# A nanobody against an ACT domain protein

The target is an ACT domain protein from Eubacteriales.

Target sequence: MIVKQVTVSLENRMGSLEEILKVLADNDINLTAINLADAGKEGVFRMMASEPEKAQEVLSEKGIPVTLVDVICIRVSHAVGSLYKAMKVLHEGGINVDYMYAFANGDDASAVMKCQDLEKAIQLLEDHEMSVFNLEDVYKYL

Starting nanobody, numbered sequentially along the chain: EVQLVESGGGVVQPGGSLRLSCVASRISLSVDGMAWYRQTPGNQRDWLATIQNDGTTFYADSVKGRFTVSRDNAKNTVYLQMNSLRPEDTALYYCRDLDFGYWGQGTLVTVSS

Predicted structure:
Amino acid sequence: MIVKQVTVSLENRMGSLEEILKVLADNDINLTAINLADAGKEGVFRMMASEPEKAQEVLSEKGIPVTLVDVICIRVSHAVGSLYKAMKVLHEGGINVDYMYAFANGDDASAVMKCQDLEKAIQLLEDHEMSVFNLEDVYKYL
Amino acid sequence: EVQLVESGGGVVQPGGSLRLSCVASRISLSVDGMAWYRQTPGNQRDWLATIQNDGTTFYADSVKGRFTVSRDNAKNTVYLQMNSLRPEDTALYYCRDLDFGYWGQGTLVTVSS
């Protein structure tokens, strides 16, 4: 199921990440997954948040550039080669994965994944009996 | 490789208008949120406006009511309509893909009498 990632621009200065996290905490918004990418003069902070639309609103009110991005969350078995198998399925189906990062869901291993055609990615993974989290399952851990 | 190319900058008198364009290649603007920024020498880049993939927009207080961000997905282009321009709007204007963090090269806007 397609879910919303919160993506925030980080100024390349001390305390920028702390300021964002404070705004989210002050508004009772929990995070279960994060990815920090360095993009030169400003970084990109990607997160799975309990209330993504609220996160966007409160951060935008502070002048912090925020967008919501469509992503999927996939379950990654602890069995050897599980991630490779999932990536092979996607590659053979013509899906290029733009990025992926860990998603905490209790004791299970999972990942947030972005690509250009998420509906096709979901279909390919499900056709090969691979687990894609539905919206309700994602929010259980938030 | 992803490229963002801004255009439409120039010299304009106070109170005038300009429309900036940002054309993207190798990414679809219908998928990612895009933003406009500006920068004066010696200062960091200031965020101005965001347009999401669903068309929702956000504006910095300094430009709200004067600037409008929009998009044309068929042309893979984002626009910034700037009205009621002031000398303090003089800057280098950039577009940015907010999810990957790519920047354009910038287009210069000069507001002077």

Every structure and binding effect described here is a computational prediction, not a measurement.

## CDR2 against helix and strand

The first mutant changes Phe58 to Leu in the binder's CDR2, and the predicted effect is strongly negative. Phe58 rests against Gln56 and Ser60 on a target helix, whereas leucine only grazes Ser60. The broad ring probably covers this surface in a way the smaller side chain cannot. The starting design remains the incumbent, the best design so far.

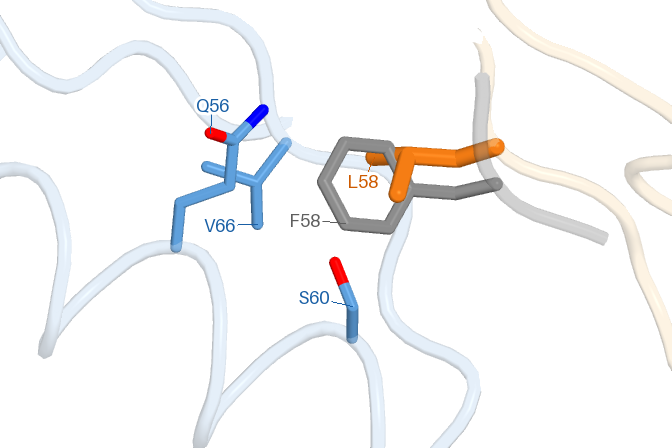
Phe58 to Leu near target Gln56, Ser60 and Val66, with the old side chain gray, the new one orange and target residues blue. In every panel, a dashed line is a polar contact in that particular model; a bond that most other predictions lack is treated as absent in the text.

Thr50 to Asp, also in CDR2, has a strongly negative predicted effect. Threonine only brushes target Val66, yet with aspartate the complex cannot be modelled reliably. A carboxylate beside this nonpolar residue may give up water without finding a partner.

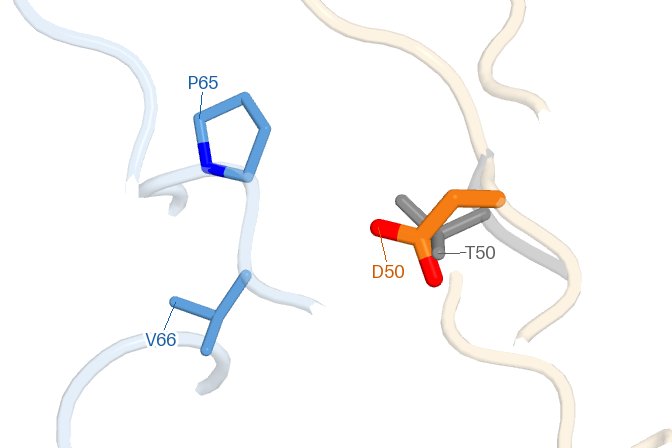
Thr50 to Asp, laid onto the earlier pose, near target Pro65 and Val66.

For Gln52 to Leu, the predicted effect is strongly negative. This CDR2 glutamine hydrogen-bonds to target Gln56 and the backbone of Leu68. Leucine leans on target Thr67 but can make neither bond, which suggests that the position needs a polar tip.

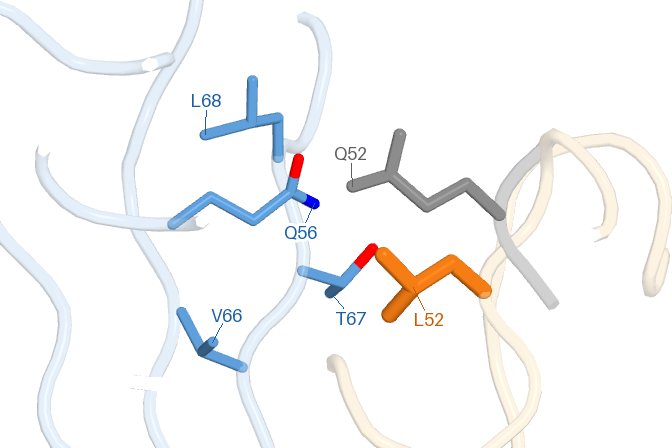
Gln52 to Leu among target Gln56, Val66, Thr67 and Leu68.

## CDR3 and the neighbouring loops

Changing the binder's Asp99 to Phe in CDR3 gives a strongly negative predicted effect. The aspartate sits against the target's strands, forming salt bridges with Arg46 and Lys114 and hydrogen bonds with Gln5, Thr7 and Tyr99. Phenylalanine brings bulk and no charge to this polar site, and no dependable binding pose emerges.

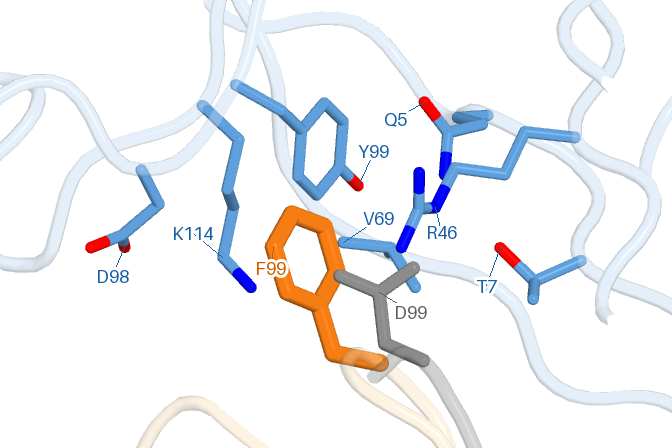
Asp99 to Phe, laid onto the earlier pose, with target Gln5, Thr7, Arg46, Tyr99 and Lys114.

Back in CDR2, Asn53 to Val is predicted to be neutral. Asparagine lies at the fringe of target Leu68 and Asp70, and valine just skims Leu68, so there seems little to lose. The incumbent stays.

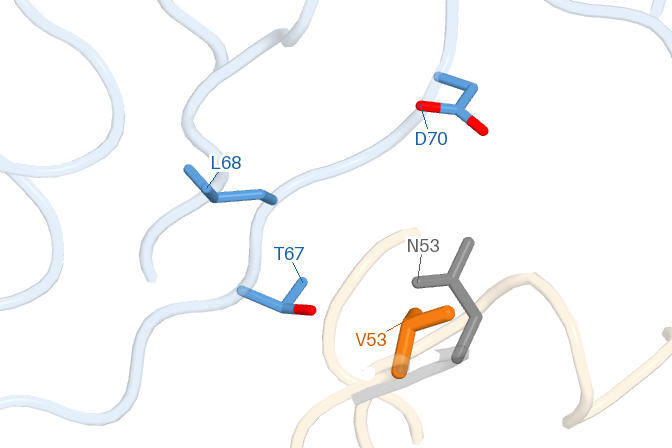
Asn53 to Val beside target Thr67, Leu68 and Asp70.

The predicted effect of Asp32 to Thr, in CDR1, is negligible. The salt bridge to target Lys114 disappears, while the binder's Gly33 and Gln52 gain hydrogen bonds to target Thr67. Either these compensate or the bridge is worth little, and the mutation is not kept.

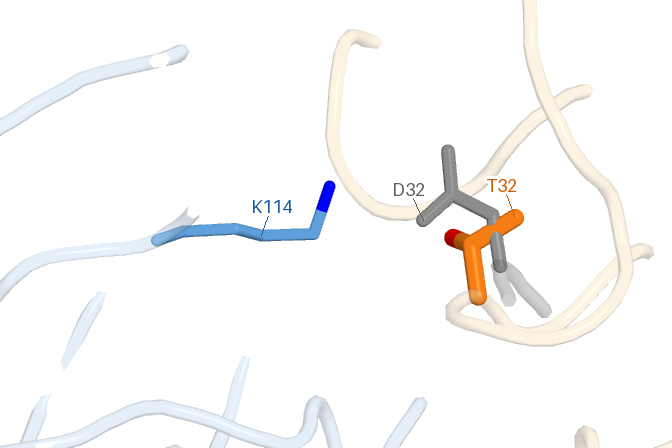
Asp32 to Thr near target Lys114.

The next mutant pairs Asp99 to Ile with Phe100 to Leu, and the predicted effect is strongly negative. It removes both the CDR3 carboxylate and the ring that lies against target Asp98 and Tyr99. With two changes and no credible pose, this mutant alone cannot show which is responsible.

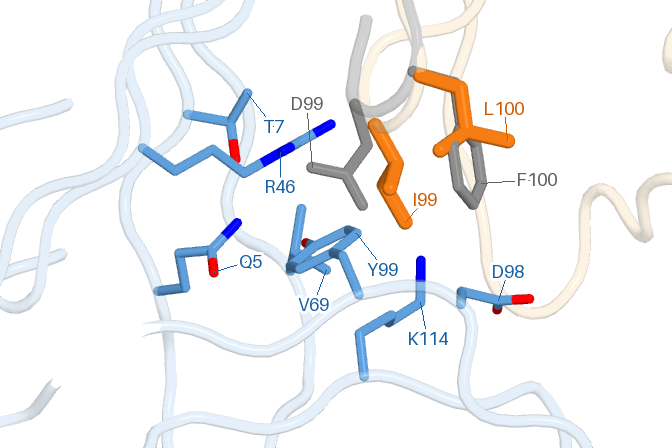
Asp99 to Ile and Phe100 to Leu, laid onto the earlier pose, with target Arg46, Asp98, Tyr99 and Lys114.

Asp99 to Ile by itself has a strongly negative predicted effect. Again the pose is unreliable, so this mutation is enough to account for the double mutant's result. Like phenylalanine, isoleucine offers nothing to the charges of target Arg46 and Lys114.

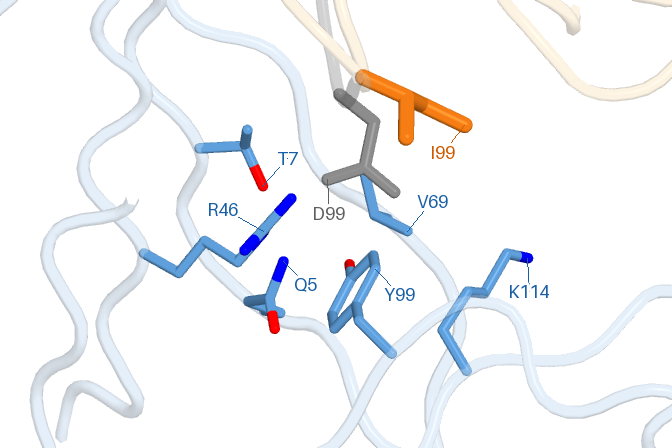
Asp99 to Ile among target Gln5, Thr7, Arg46, Tyr99 and Lys114.

With Leu98 to His in CDR3, the predicted effect is strongly negative. Leucine presses against target Thr67; histidine hydrogen-bonds to it and also reaches Ser9 and Pro65. However, the binder's Asp99 loses its bond to target Thr7, and framework Trp47 leaves target Gly63. The ring may disturb its neighbours, a reminder that added contacts need not improve a design.

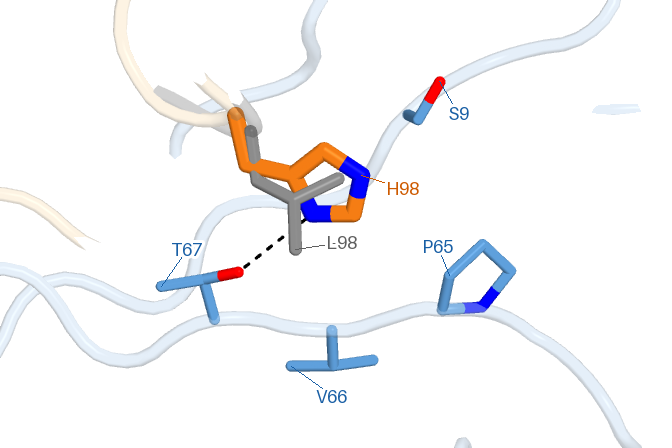
Leu98 to His near target Ser9, Pro65 and Thr67.

## Polar side chains across the CDRs

Asp32 to Glu in CDR1 has a positive predicted effect. Glutamate keeps the salt bridge to target Lys114, while the binder's Ser28 gains a backbone hydrogen bond to target Gln116 and Asp99 settles against target Thr7. Since threonine is tolerated here, the benefit may come from how the longer side chain seats the loop, more than from charge alone. This mutant becomes the incumbent.

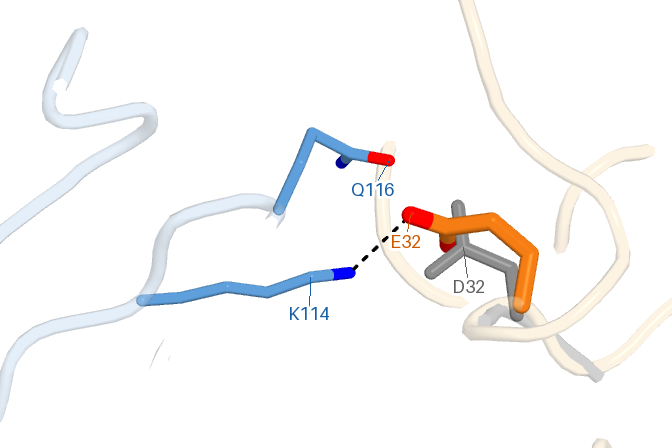
Asp32 to Glu with target Lys114 and Gln116.

Combining Gln52 to Glu with Asp99 to Asn gives a strongly negative predicted effect. Glu52 keeps the glutamine's contacts and adds a hydrogen bond to target Thr67. Asn99 still touches target Val69 and bonds to Tyr99, but loses the salt bridges and the bonds to Gln5 and Thr7. The binder's Glu32 also parts from target Lys114.

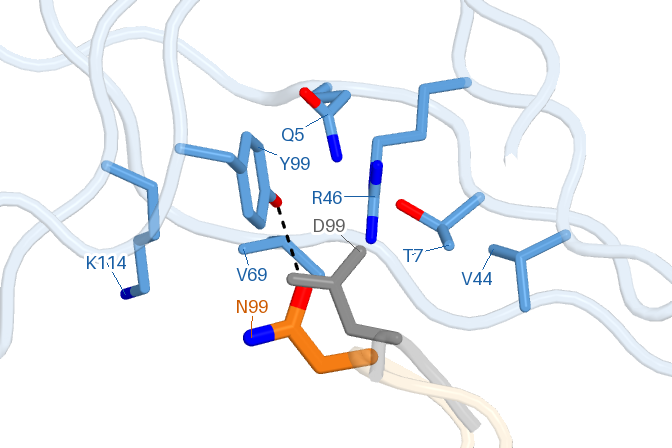
Asp99 to Asn among target Gln5, Thr7, Arg46, Val69, Tyr99 and Lys114.

For Gln52 to Glu alone, the predicted effect is positive. Glutamate holds target Gln56 and the Leu68 backbone, and its added bond to Thr67 plausibly secures CDR2 further. The comparison pins the previous loss on Asn99: asparagine has nearly the shape of aspartate, so the missing charge is the likely cause. The new incumbent carries Glu32 and Glu52.

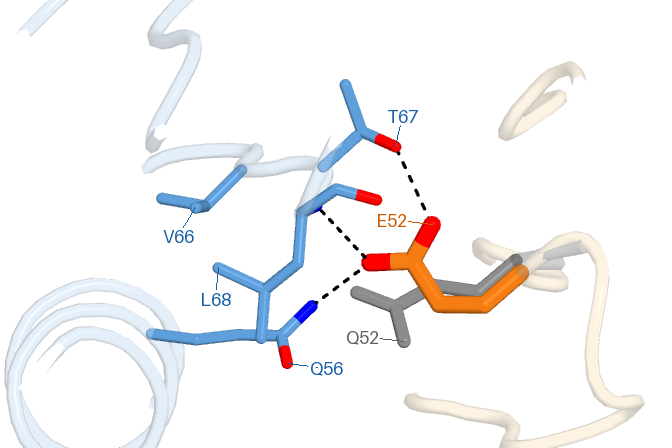
Gln52 to Glu with target Gln56, Val66, Thr67 and Leu68.

## The flanks and centre of the site

Ser28 to Tyr in CDR1, together with Arg96 to Tyr in CDR3, has a strongly negative predicted effect. Tyr28 lies against target Gln116, which serine scarcely reaches. Tyr96 keeps a hydrogen bond to target Ser9 but cannot reproduce arginine's salt bridge with Glu42, and the binder's Asp99 loses its bridge to target Lys114. These lost charge pairs may explain the result, though neither mutation is tested alone.

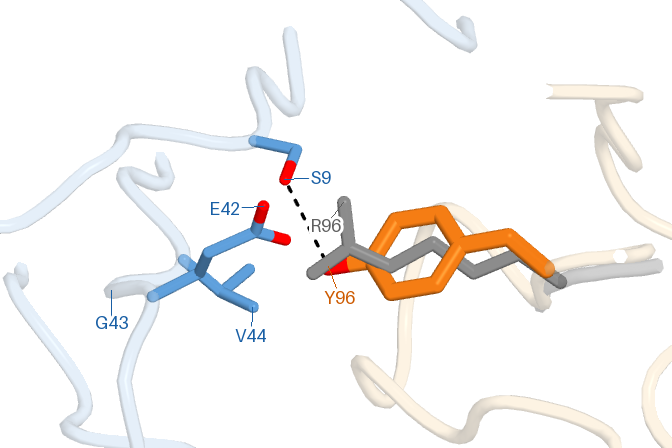
Arg96 to Tyr near target Ser9, Glu42 and Val44.

When Thr56 to Arg in CDR2 accompanies Phe100 to Leu in CDR3, the predicted effect is positive. The binder's Thr56 has no lasting contact, whereas arginine reaches the target's Gln56 with a hydrogen bond. Leu100 stays against target Asp98 and Tyr99 but gives up the ring's contact with Lys114, and CDR1 gains contacts with target Gln116. The credit cannot be divided, and both mutations enter the incumbent.

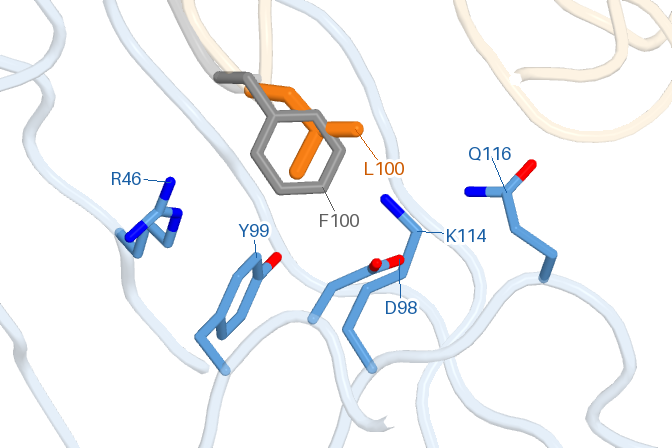
Phe100 to Leu near target Arg46, Asp98, Tyr99, Lys114 and Gln116.

The predicted effect of Gly33 to Thr in CDR1 with Arg96 to Asn in CDR3 is negative. Thr33 packs against and hydrogen-bonds to target Thr67, which glycine hardly touches, and the binder's Leu98 shifts off that residue. The short Asn96 loses arginine's bond to target Ser9. Crowding at Thr67, lost reach at position 96, or both could be responsible.

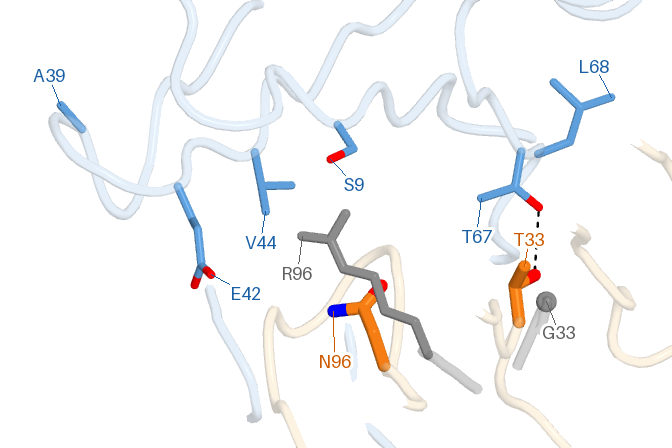
Arg96 to Asn and Gly33 to Thr, with target Ser9, Glu42 and Thr67.

Asp99 to Phe, now made in the current incumbent, has a strongly negative predicted effect. Once more no trustworthy pose is found. The gains elsewhere apparently cannot replace the aspartate's network around target Arg46 and Lys114.

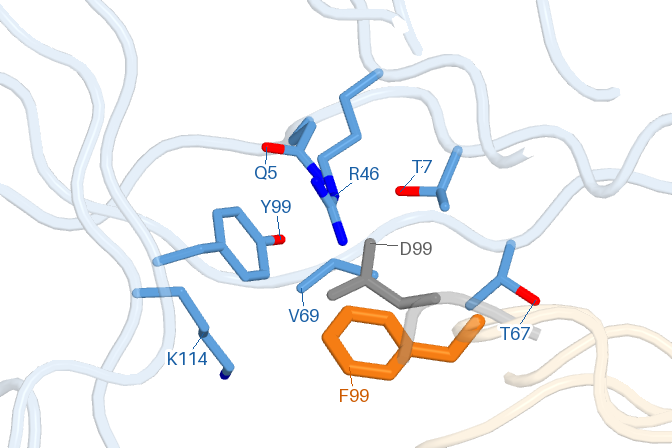
Asp99 to Phe among target Gln5, Thr7, Arg46, Tyr99 and Lys114.

## The whole interface

The best design carries Asp32 to Glu, Gln52 to Glu, Thr56 to Arg and Phe100 to Leu. Its predicted effect relative to the start is strongly positive, and its interface is modelled with confidence.

Final sequence: EVQLVESGGGVVQPGGSLRLSCVASRISLSVEGMAWYRQTPGNQRDWLATIENDGRTFYADSVKGRFTVSRDNAKNTVYLQMNSLRPEDTALYYCRDLDLGYWGQGTLVTVSS

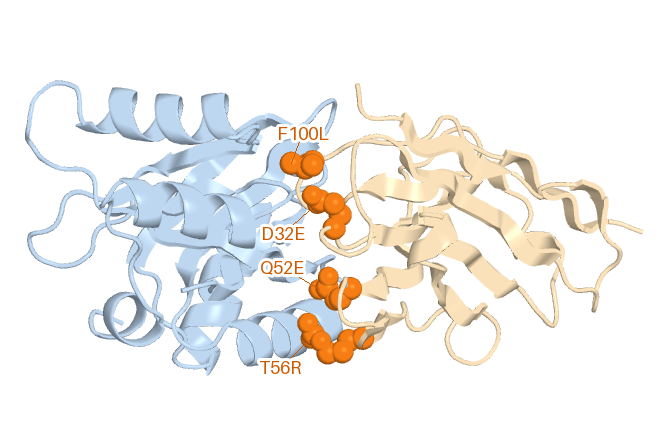
The final complex, with the target pale blue, the binder pale orange and the mutated side chains as orange spheres.

Above all, the predictions favor aspartate at binder position 99, pairing with target Arg46 and Lys114 and bonding to Gln5, Thr7 and Tyr99. They also favor glutamate at 52, bridging target Gln56, Thr67 and the Leu68 backbone, and glutamate at 32, near target Lys114 and Gln116. Around these polar anchors, they prefer the Phe58 ring on the target helix and Leu98 against target Thr67.

Arg56 and Leu100 are favored as a pair. Arg96, which reaches target Ser9, seems worth keeping, although it is only ever changed alongside another residue. Position 53 tolerates valine in the starting design.

The predictions argue against uncharged residues at 99, even asparagine, and against leucine at 52 or 58, aspartate at 50 and histidine at 98. On this largely polar surface, they reward well-placed carboxylates and penalize trading the central hydrogen bonds for hydrophobic bulk.